# Redesigning a nanobody against Helicobacter CutA

The surface this nanobody covered on CutA, a Helicobacter divalent-cation tolerance protein, was a loop running out of a helix, flanked by strands bearing aromatic and charged side chains. No binding measurements enter this account; every structure and effect was predicted.

CutA target: MLLIYTTTPTKKEAKKLIKILLQVRLCACVQRHKIKSSYVWQKKGKDTICKESEYLLILKTLPVHYKEIEKLLLTHHSYEIPQIIAFEAKAQPSYENWLTLTLQKPSA

Starting nanobody: QVQLVESGGGSVQAGGSLRLSCAASGSILSFHAVGWFRQAPGKEREGVAALNWGLGRTYYADSVKGRFTVSLDNAKNTVYLQMNSLKPEDTALYYCAAYYEIIRYKFDPEEYDYWGQGTQVTVSA

Predicted structure:
């Protein structure tokens, strides 16, 4: 299976992405977490340490869906460079079977 | 000072089309991206579409997706906004804007460094 991490600046954007991803059957499950992020950002030649609250989404999917998920996220994120990071993962067999069967349904 | 100049605004009936142009006084490719914003009376400026050739991406607001197309004519140093299937709610002053550095938010007006004076688009019912 594949886990994808992505972040949004607001709860509203997170909820919108979750709804789209589940409706088109690109993900079987999405977990949402409120997080605090610290990062370096360069503006007008000056590096600044930025701090903000964000929403982390953990997408439960299959490797075959990565490219379509990436395109959908790039289209719908308000960030110009959104975090989209994928991890291959093993799941216990009954969970992986549920995931596979759920994602075999045709998207709308 | 780099200047952006919009043209192609006007009046059209609902369902019609217009093409807006954004010309730069210097090389338009020296920017990272060029975008279109609009402002209706009594409303805040909102992002409409942007062409980011630095990242090879095109952005559209949900309200215009499928109806508007942004493109670059490098030979003419001009970015276009093709506006099809126009609706009365598209009535606004349309601005061209640009930036050099990667920005945090695609359509945050505060992150765009260069602005045109605007061109009026009026769509009658």
């Amino acid at each position: 299976m594949l886990l994808i991490y992505t972040t949004t600046p607001t709860k509203k954007e997170a909820k919108k992405l979750i709804k789209i991803l589940l409706q088109v059957r690109l993900c079987a499950c999405v977990q949402r977490h409120k997080i605090k992020s610290s990062y370096v950002w360069q503006k007008k030649g000056k590096d600044t340490i930025c701090k903000e609250s964000e929403y982390l989404l953990i997408l439960k999917t299959l490797p075959v869906h990565y490219k379509e998920i990436e395109k959908l996220l790039l289209t719908h994120h308000s960030y110009e460079i959104p975090q989209i990071i994928a991890f291959e993962a093993k799941a216990q067999p009954s969970y992986e079977n549920w995931l596979t069967l759920t994602l075999q349904k045709p998207s709308a | 000072q780099v200047q952006l100049v919009e043209s192609g605004g006007g009046s059209v009936q609902a369902g019609g089309s217009l093409r807006l142009s954004c010309a730069a006084s210097g090389s338009i490719l020296s920017f990272h991206a060029v975008g279109w914003f609009r402002q209706a009376p009594g409303k805040e400026r909102e992002g409409v579409a942007a062409l980011n050739w630095g990242l090879g991406r095109t952005y559209y607001a949900d309200s215009v997706k499928g109806r508007f197309t942004v493109s670059l004519d490098n030979a003419k140093n001009t970015v276009y906004l093709q506006m099809n299937s126009l609706k009365p709610e598209d009535t606004a002053l349309y601005y061209c804007a640009a930036y050099y550095e990667i920005i945090r938010y695609k359509f945050d007006p505060e992150e765009y460094d260069y602005w045109g004076q605007g061109t009026q688009v009026t769509v009658s019912a």

Numbering is sequential along each chain, rather than following an antibody scheme. Every replacement was in the binder and made on the best design so far. Binder position 32 lay in CDR1, 52–59 in CDR2 and 99–113 in CDR3.

## Leu55Lys + Tyr99Asn + Asp113Asn

Leu55 lay against target Glu80 and Ile81, Tyr99 hydrogen-bonded to Glu80, and Asp113 grazed Lys43 and Lys44. Swapping in the replacements gave a far weaker predicted binder with no reliable docking position. Disturbing two partners of Glu80 together may have been too costly.

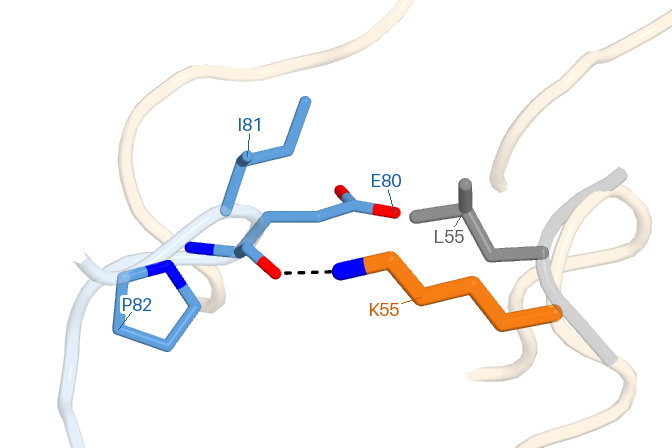
Leu55Lys near target Glu80, Ile81 and Pro82, with the old side chain gray, the new one orange and target residues blue. Only one of the repeated predictions is pictured each time, with dashes for its possible hydrogen bonds; the text goes by what most predictions agree on, which may be fewer bonds.

## Gly54Lys + Ile102Phe + Ile103Val + Glu111Asp

Gly54 had no lasting contact, and Glu111 brushed target Lys43. Ile102 touched target Trp41, Glu80 and Ile81, while Ile103 held Glu80 through packing and a backbone hydrogen bond. This variant was predicted to enhance affinity and was carried forward. Phe102 touched only Ile81 and the other positions behaved as before, leaving the gain unexplained.

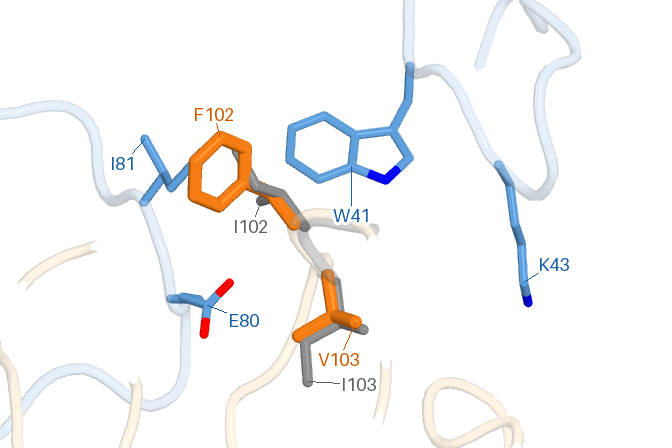
Ile102Phe and Ile103Val with target Trp41, Lys43, Glu80 and Ile81.

## Phe102Asn + Asp111His + Asp113Ile

Phe102 rested on target Ile81, while the aspartates skimmed Lys43 and Lys44. With these replacements, predicted affinity fell sharply and placement became uncertain. Polar asparagine probably suited Ile81 poorly, and two negative charges near lysines had also gone.

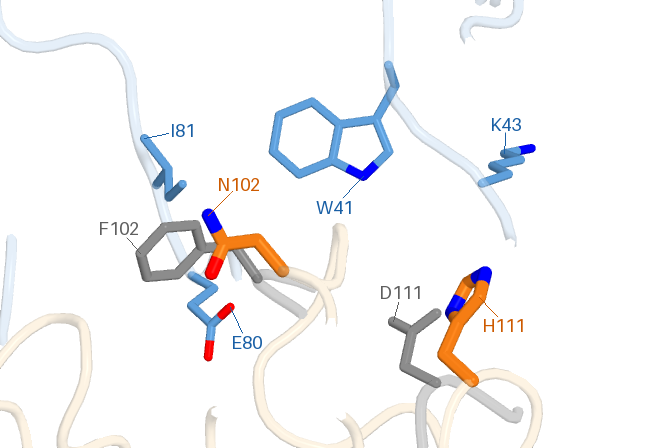
Phe102Asn and Asp111His with target Trp41, Lys43, Glu80 and Ile81.

## Tyr99Ile + Phe102Leu + Val103Thr

Tyr99 and Val103 both held target Glu80, beside Phe102 on Ile81. Introducing the replacements decreased predicted affinity. Leu102 added contact with target Trp41, and Thr103 and binder His32 made new hydrogen bonds to Glu80. However, Ile99 disengaged and binder Tyr59 lost its bond to Glu80, suggesting a less favorable arrangement around that carboxylate.

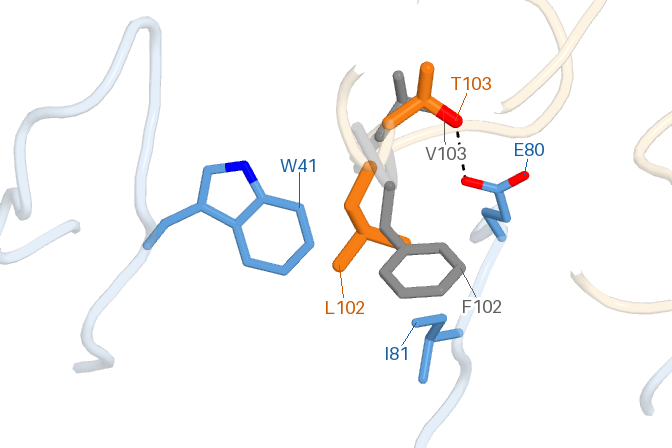
Phe102Leu and Val103Thr with target Trp41, Glu80 and Ile81.

## Tyr99Asn + Phe102Tyr + Tyr105Phe

Tyr99 bonded to target Glu80, Phe102 touched Ile81, and Tyr105 lay across Pro9, Ser78 and Tyr79. This variant was modelled to bind about as well as the best design so far, which stayed in place. Phe105 kept the same partners, suggesting the hydroxyl was dispensable. Asn99 lost contact, perhaps offset by Tyr102 reaching target Trp41 and extra packing from binder Asn52 and Glu101.

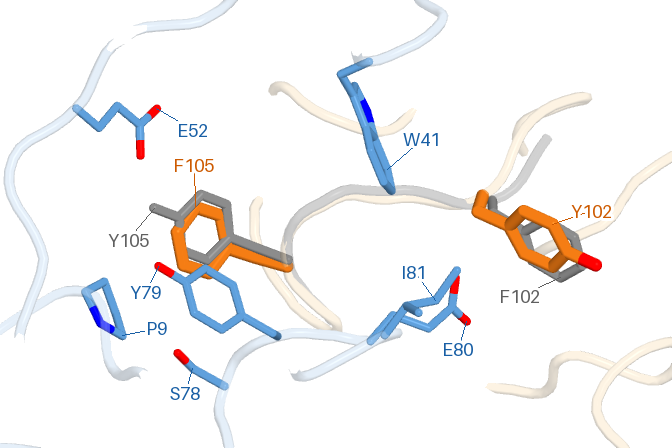
Tyr105Phe and Phe102Tyr with target Pro9, Trp41, Tyr79 and Ile81.

## Arg57Leu + Tyr59Thr + Val103Pro + Tyr105Asn

Arg57 touched target Leu74 and bonded to Glu80's backbone. Tyr59 and Val103 also bonded to Glu80, and Tyr105 covered Pro9. Predicted binding was much weaker, without a dependable pose. Proline lacks a backbone NH and leucine cannot donate a side-chain hydrogen bond, so the network around Glu80 probably suffered.

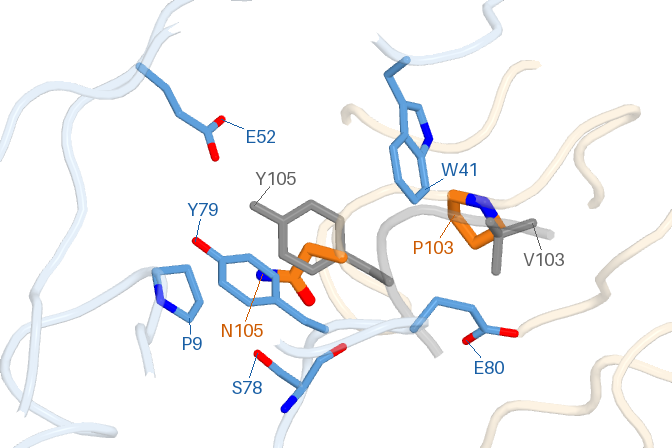
Tyr105Asn and Val103Pro with target Pro9, Trp41, Tyr79 and Glu80.

## Tyr59Glu + Tyr99Glu + Tyr105Lys

Tyr59 and Tyr99 hydrogen-bonded to target Glu80, and Tyr105 met Pro9, Ser78 and Tyr79. With these replacements, computed affinity dropped steeply. Neither glutamate engaged Glu80, plausibly because like charges repel, although binder His32 did. Lys105 retained Pro9 and Tyr79 but lost Ser78.

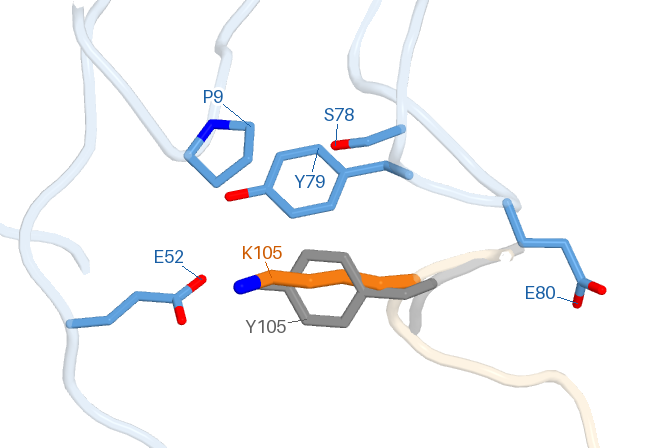
Tyr105Lys with target Pro9, Ser78 and Tyr79.

## Phe102Glu + Val103Ala + Asp111Glu + Tyr112Trp

Phe102 touched target Ile81, Val103 held Glu80, Asp111 grazed Lys43, and Tyr112 had no steady partner. Introducing this set lowered predicted affinity. Glu102 left Ile81, Ala103 lost the backbone bond to Glu80, and neither 111 nor 112 engaged. A charge probably suited the hydrophobic spot at Ile81 badly.

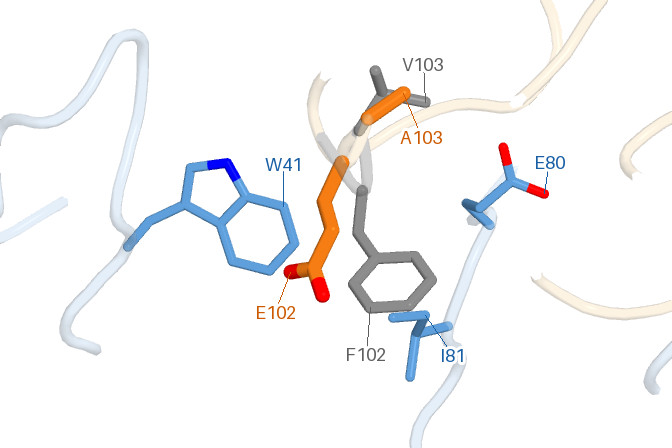
Phe102Glu and Val103Ala with target Trp41, Glu80 and Ile81.

## Arg57Lys + Val103Ser + Arg104Asp + Tyr105Arg

Arg104 formed salt bridges with target Glu52 and Glu54, lay against Tyr39, Trp41 and Tyr79, and paired backbones with Glu80. Arg57 and Val103 also held Glu80, and Tyr105 covered Pro9. The swap gave a far weaker predicted binder that could not be placed reliably. Aspartate facing two glutamates likely turned attraction into repulsion, though the other replacements may have contributed.

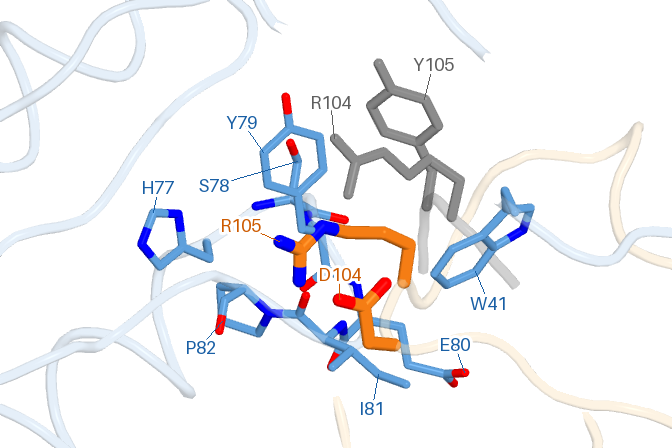
Arg104Asp and Tyr105Arg, laid onto the earlier design's pose, with target Trp41, Tyr79 and Glu80.

## Arg57Leu + Lys106Glu + Asp111Tyr

Lys106 hydrogen-bonded to the backbones of target Leu74, Thr75, His77 and Ser78, and lay along Ser78–Glu80. Arg57 met Leu74 and Glu80, and Asp111 brushed Lys43. This variant was predicted to lower affinity greatly and had no convincing pose. Helix ends expose carbonyl oxygens, which should welcome lysine and repel glutamate.

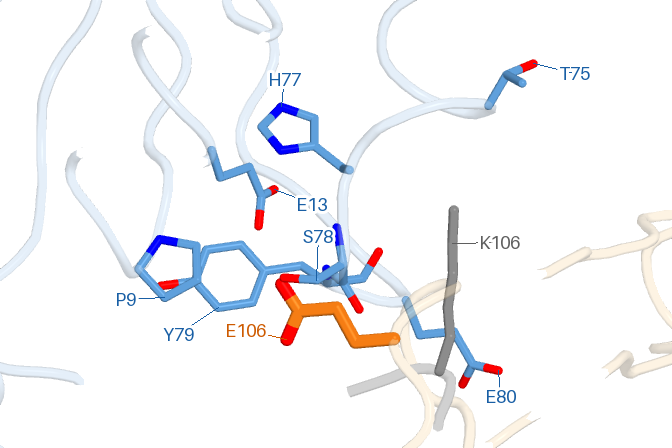
Lys106Glu, laid onto the earlier design's pose, with target Thr75, His77 and Ser78.

## Phe102Tyr + Arg104Thr + Tyr105Asn + Lys106Leu

These residues contacted, respectively, target Ile81, the Glu52/Glu54 pair, Pro9 and the helix end. With the replacements, expected affinity plunged and docking was unresolved. Tyr102 had appeared in a tolerated variant, so losing both positive charges and the ring at 105 seemed the likelier cause.

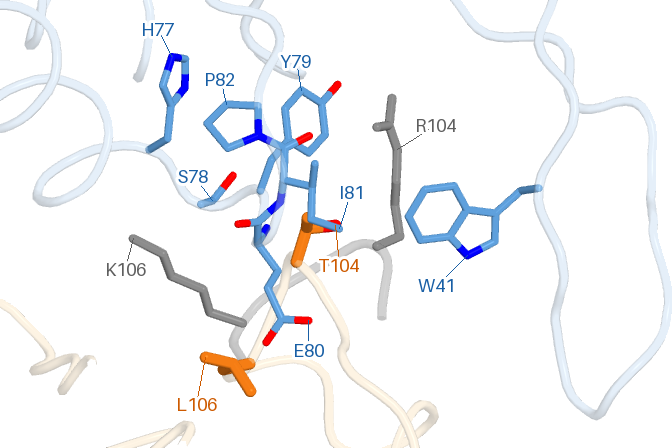
Arg104Thr and Lys106Leu, laid onto the earlier design's pose, with target Trp41, His77, Tyr79 and Glu80.

## Arg57Met + Val103Ile + Lys106Ile

Arg57 and Val103 bonded to target Glu80, and Lys106 to the helix end. Introducing these replacements greatly decreased predicted affinity and left no trustworthy pose. Ile103 merely restored the starting residue, pointing toward the hydrogen-bond donors removed at 57 and 106.

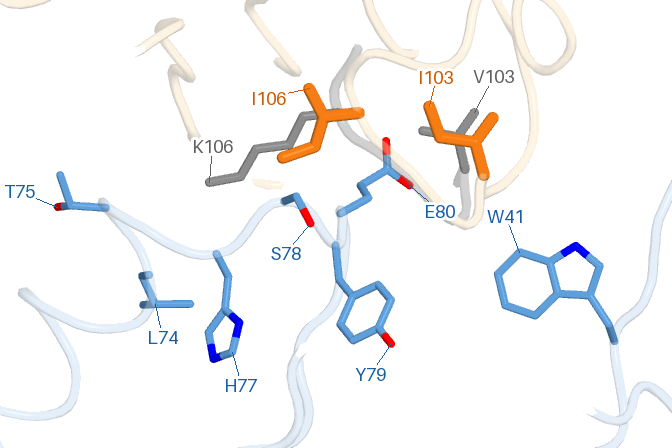
Lys106Ile and Val103Ile with target Trp41, Leu74, His77 and Glu80.

## Leu55Tyr + Tyr59Asn + Tyr105Ile + Lys106Ile

Leu55 and Tyr59 flanked target Glu80, while Tyr105 and Lys106 lay along Ser78 and Tyr79. The swap produced a much weaker predicted binder of uncertain orientation. Isoleucine could not reproduce lysine's side-chain bonds, and the shorter Asn59 may have fallen short of Glu80.

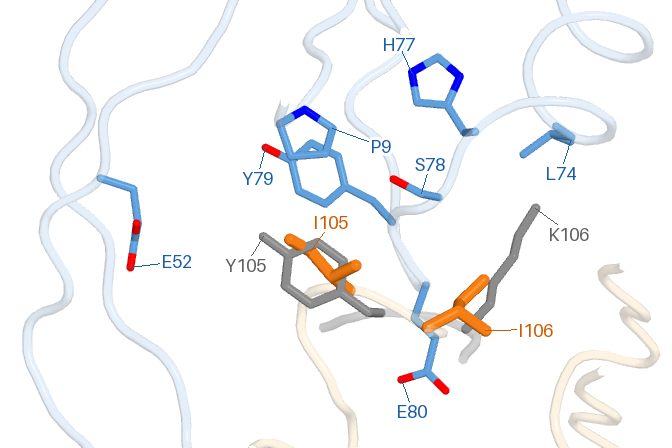
Lys106Ile and Tyr105Ile with target Pro9, Leu74, His77 and Tyr79.

## Tyr99Arg + Tyr100Ser + Val103Gly

Tyr99 and Val103 each touched and hydrogen-bonded to target Glu80, whereas Tyr100 had no lasting contact. This variant was predicted to enhance affinity and became the best design so far. Arg99 formed a salt bridge with Glu80, Gly103 kept the backbone bond, and binder Glu101 gained contact with target Lys43. Charge pairing was a plausible reason, though no variant isolated it.

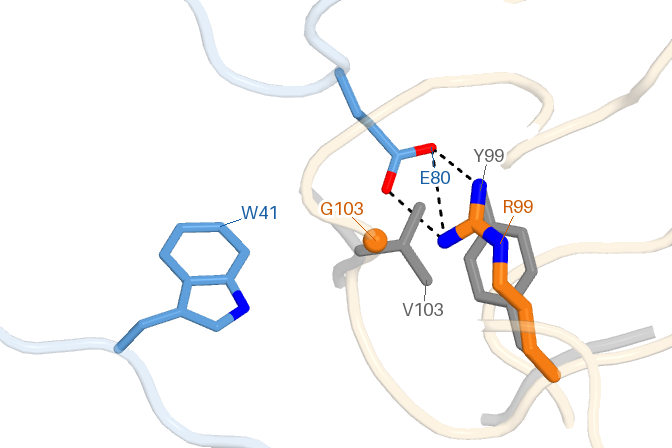
Val103Gly and Tyr99Arg with target Trp41 and Glu80.

## His32Tyr + Ser100Asp + Phe102Leu + Tyr105Arg

His32 and Ser100 had no steady partners, Phe102 touched target Ile81, and Tyr105 covered Pro9, Ser78 and Tyr79. With these replacements, predicted affinity fell heavily. Arg105 kept those partners and Leu102 added Trp41 and Glu80, but binder Arg57 lost target Leu74 and binder Glu101 lost Lys43 and Gly45. Those losses hinted at a poorer fit without fully explaining the drop.

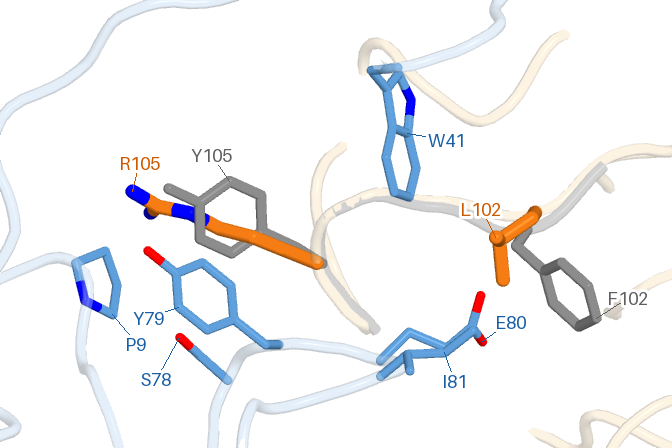
Tyr105Arg and Phe102Leu with target Pro9, Trp41, Tyr79 and Ile81.

## Leu55Ile + Phe102Trp + Tyr105Glu + Lys106Gln

Leu55 touched target Glu80, Phe102 met Ile81, Tyr105 covered Pro9, and Lys106 held the helix end. Introducing this set cut predicted affinity sharply, and no credible pose emerged. Removing a ring and a positive charge while adding acid near Glu80 probably contributed.

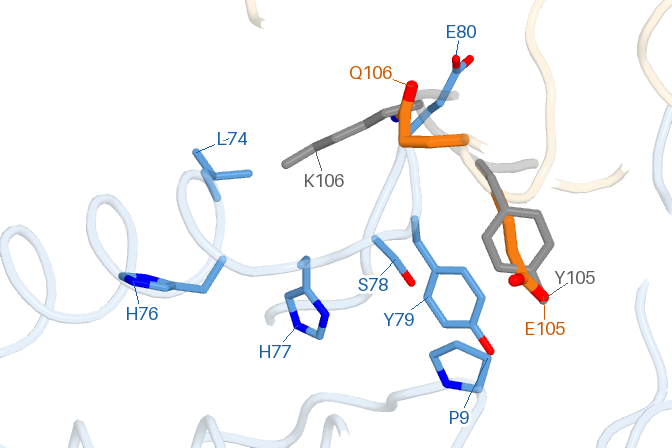
Lys106Gln and Tyr105Glu with target Pro9, Leu74, His77 and Glu80.

## The final design and what CutA wants

The best design overall carried Gly54Lys + Tyr99Arg + Tyr100Ser + Ile102Phe + Ile103Gly + Glu111Asp. It was predicted to bind far better than the start, with moderate confidence in the modelled interface.

Final nanobody: QVQLVESGGGSVQAGGSLRLSCAASGSILSFHAVGWFRQAPGKEREGVAALNWKLGRTYYADSVKGRFTVSLDNAKNTVYLQMNSLKPEDTALYYCAARSEFGRYKFDPEDYDYWGQGTQVTVSA

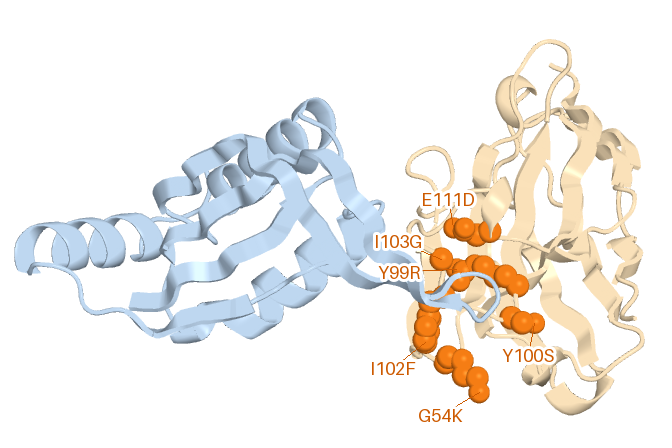
The final complex, with the target pale blue, the binder pale orange and side chains differing from the start as orange spheres.

The predictions favored surrounding target Glu80 with hydrogen-bonding partners: binder Asn52, Arg57 and Tyr59, the backbones of 103 and 104, and a salt bridge from Arg99. They also favored keeping binder Arg104 against target Glu52 and Glu54, and binder Lys106 at the helix end. Every variant replacing 57, 104 or 106 lost its reliable pose, though always alongside other replacements.

Aromatic rings fared best at binder 102, against target Ile81, and at 105, against Pro9 and Tyr79. At 103, the backbone bond seemed more important than bulk. At the edges, the final model paired binder Asp62 with target Lys16, Asp111 with Lys43, and Glu101 with the backbones of Lys44 and Gly45.

The predictions argued against acids at binder 59, 99, 102 and 104–106, proline at 103, and trading the rings at 102 and 105 for small polar or charged side chains.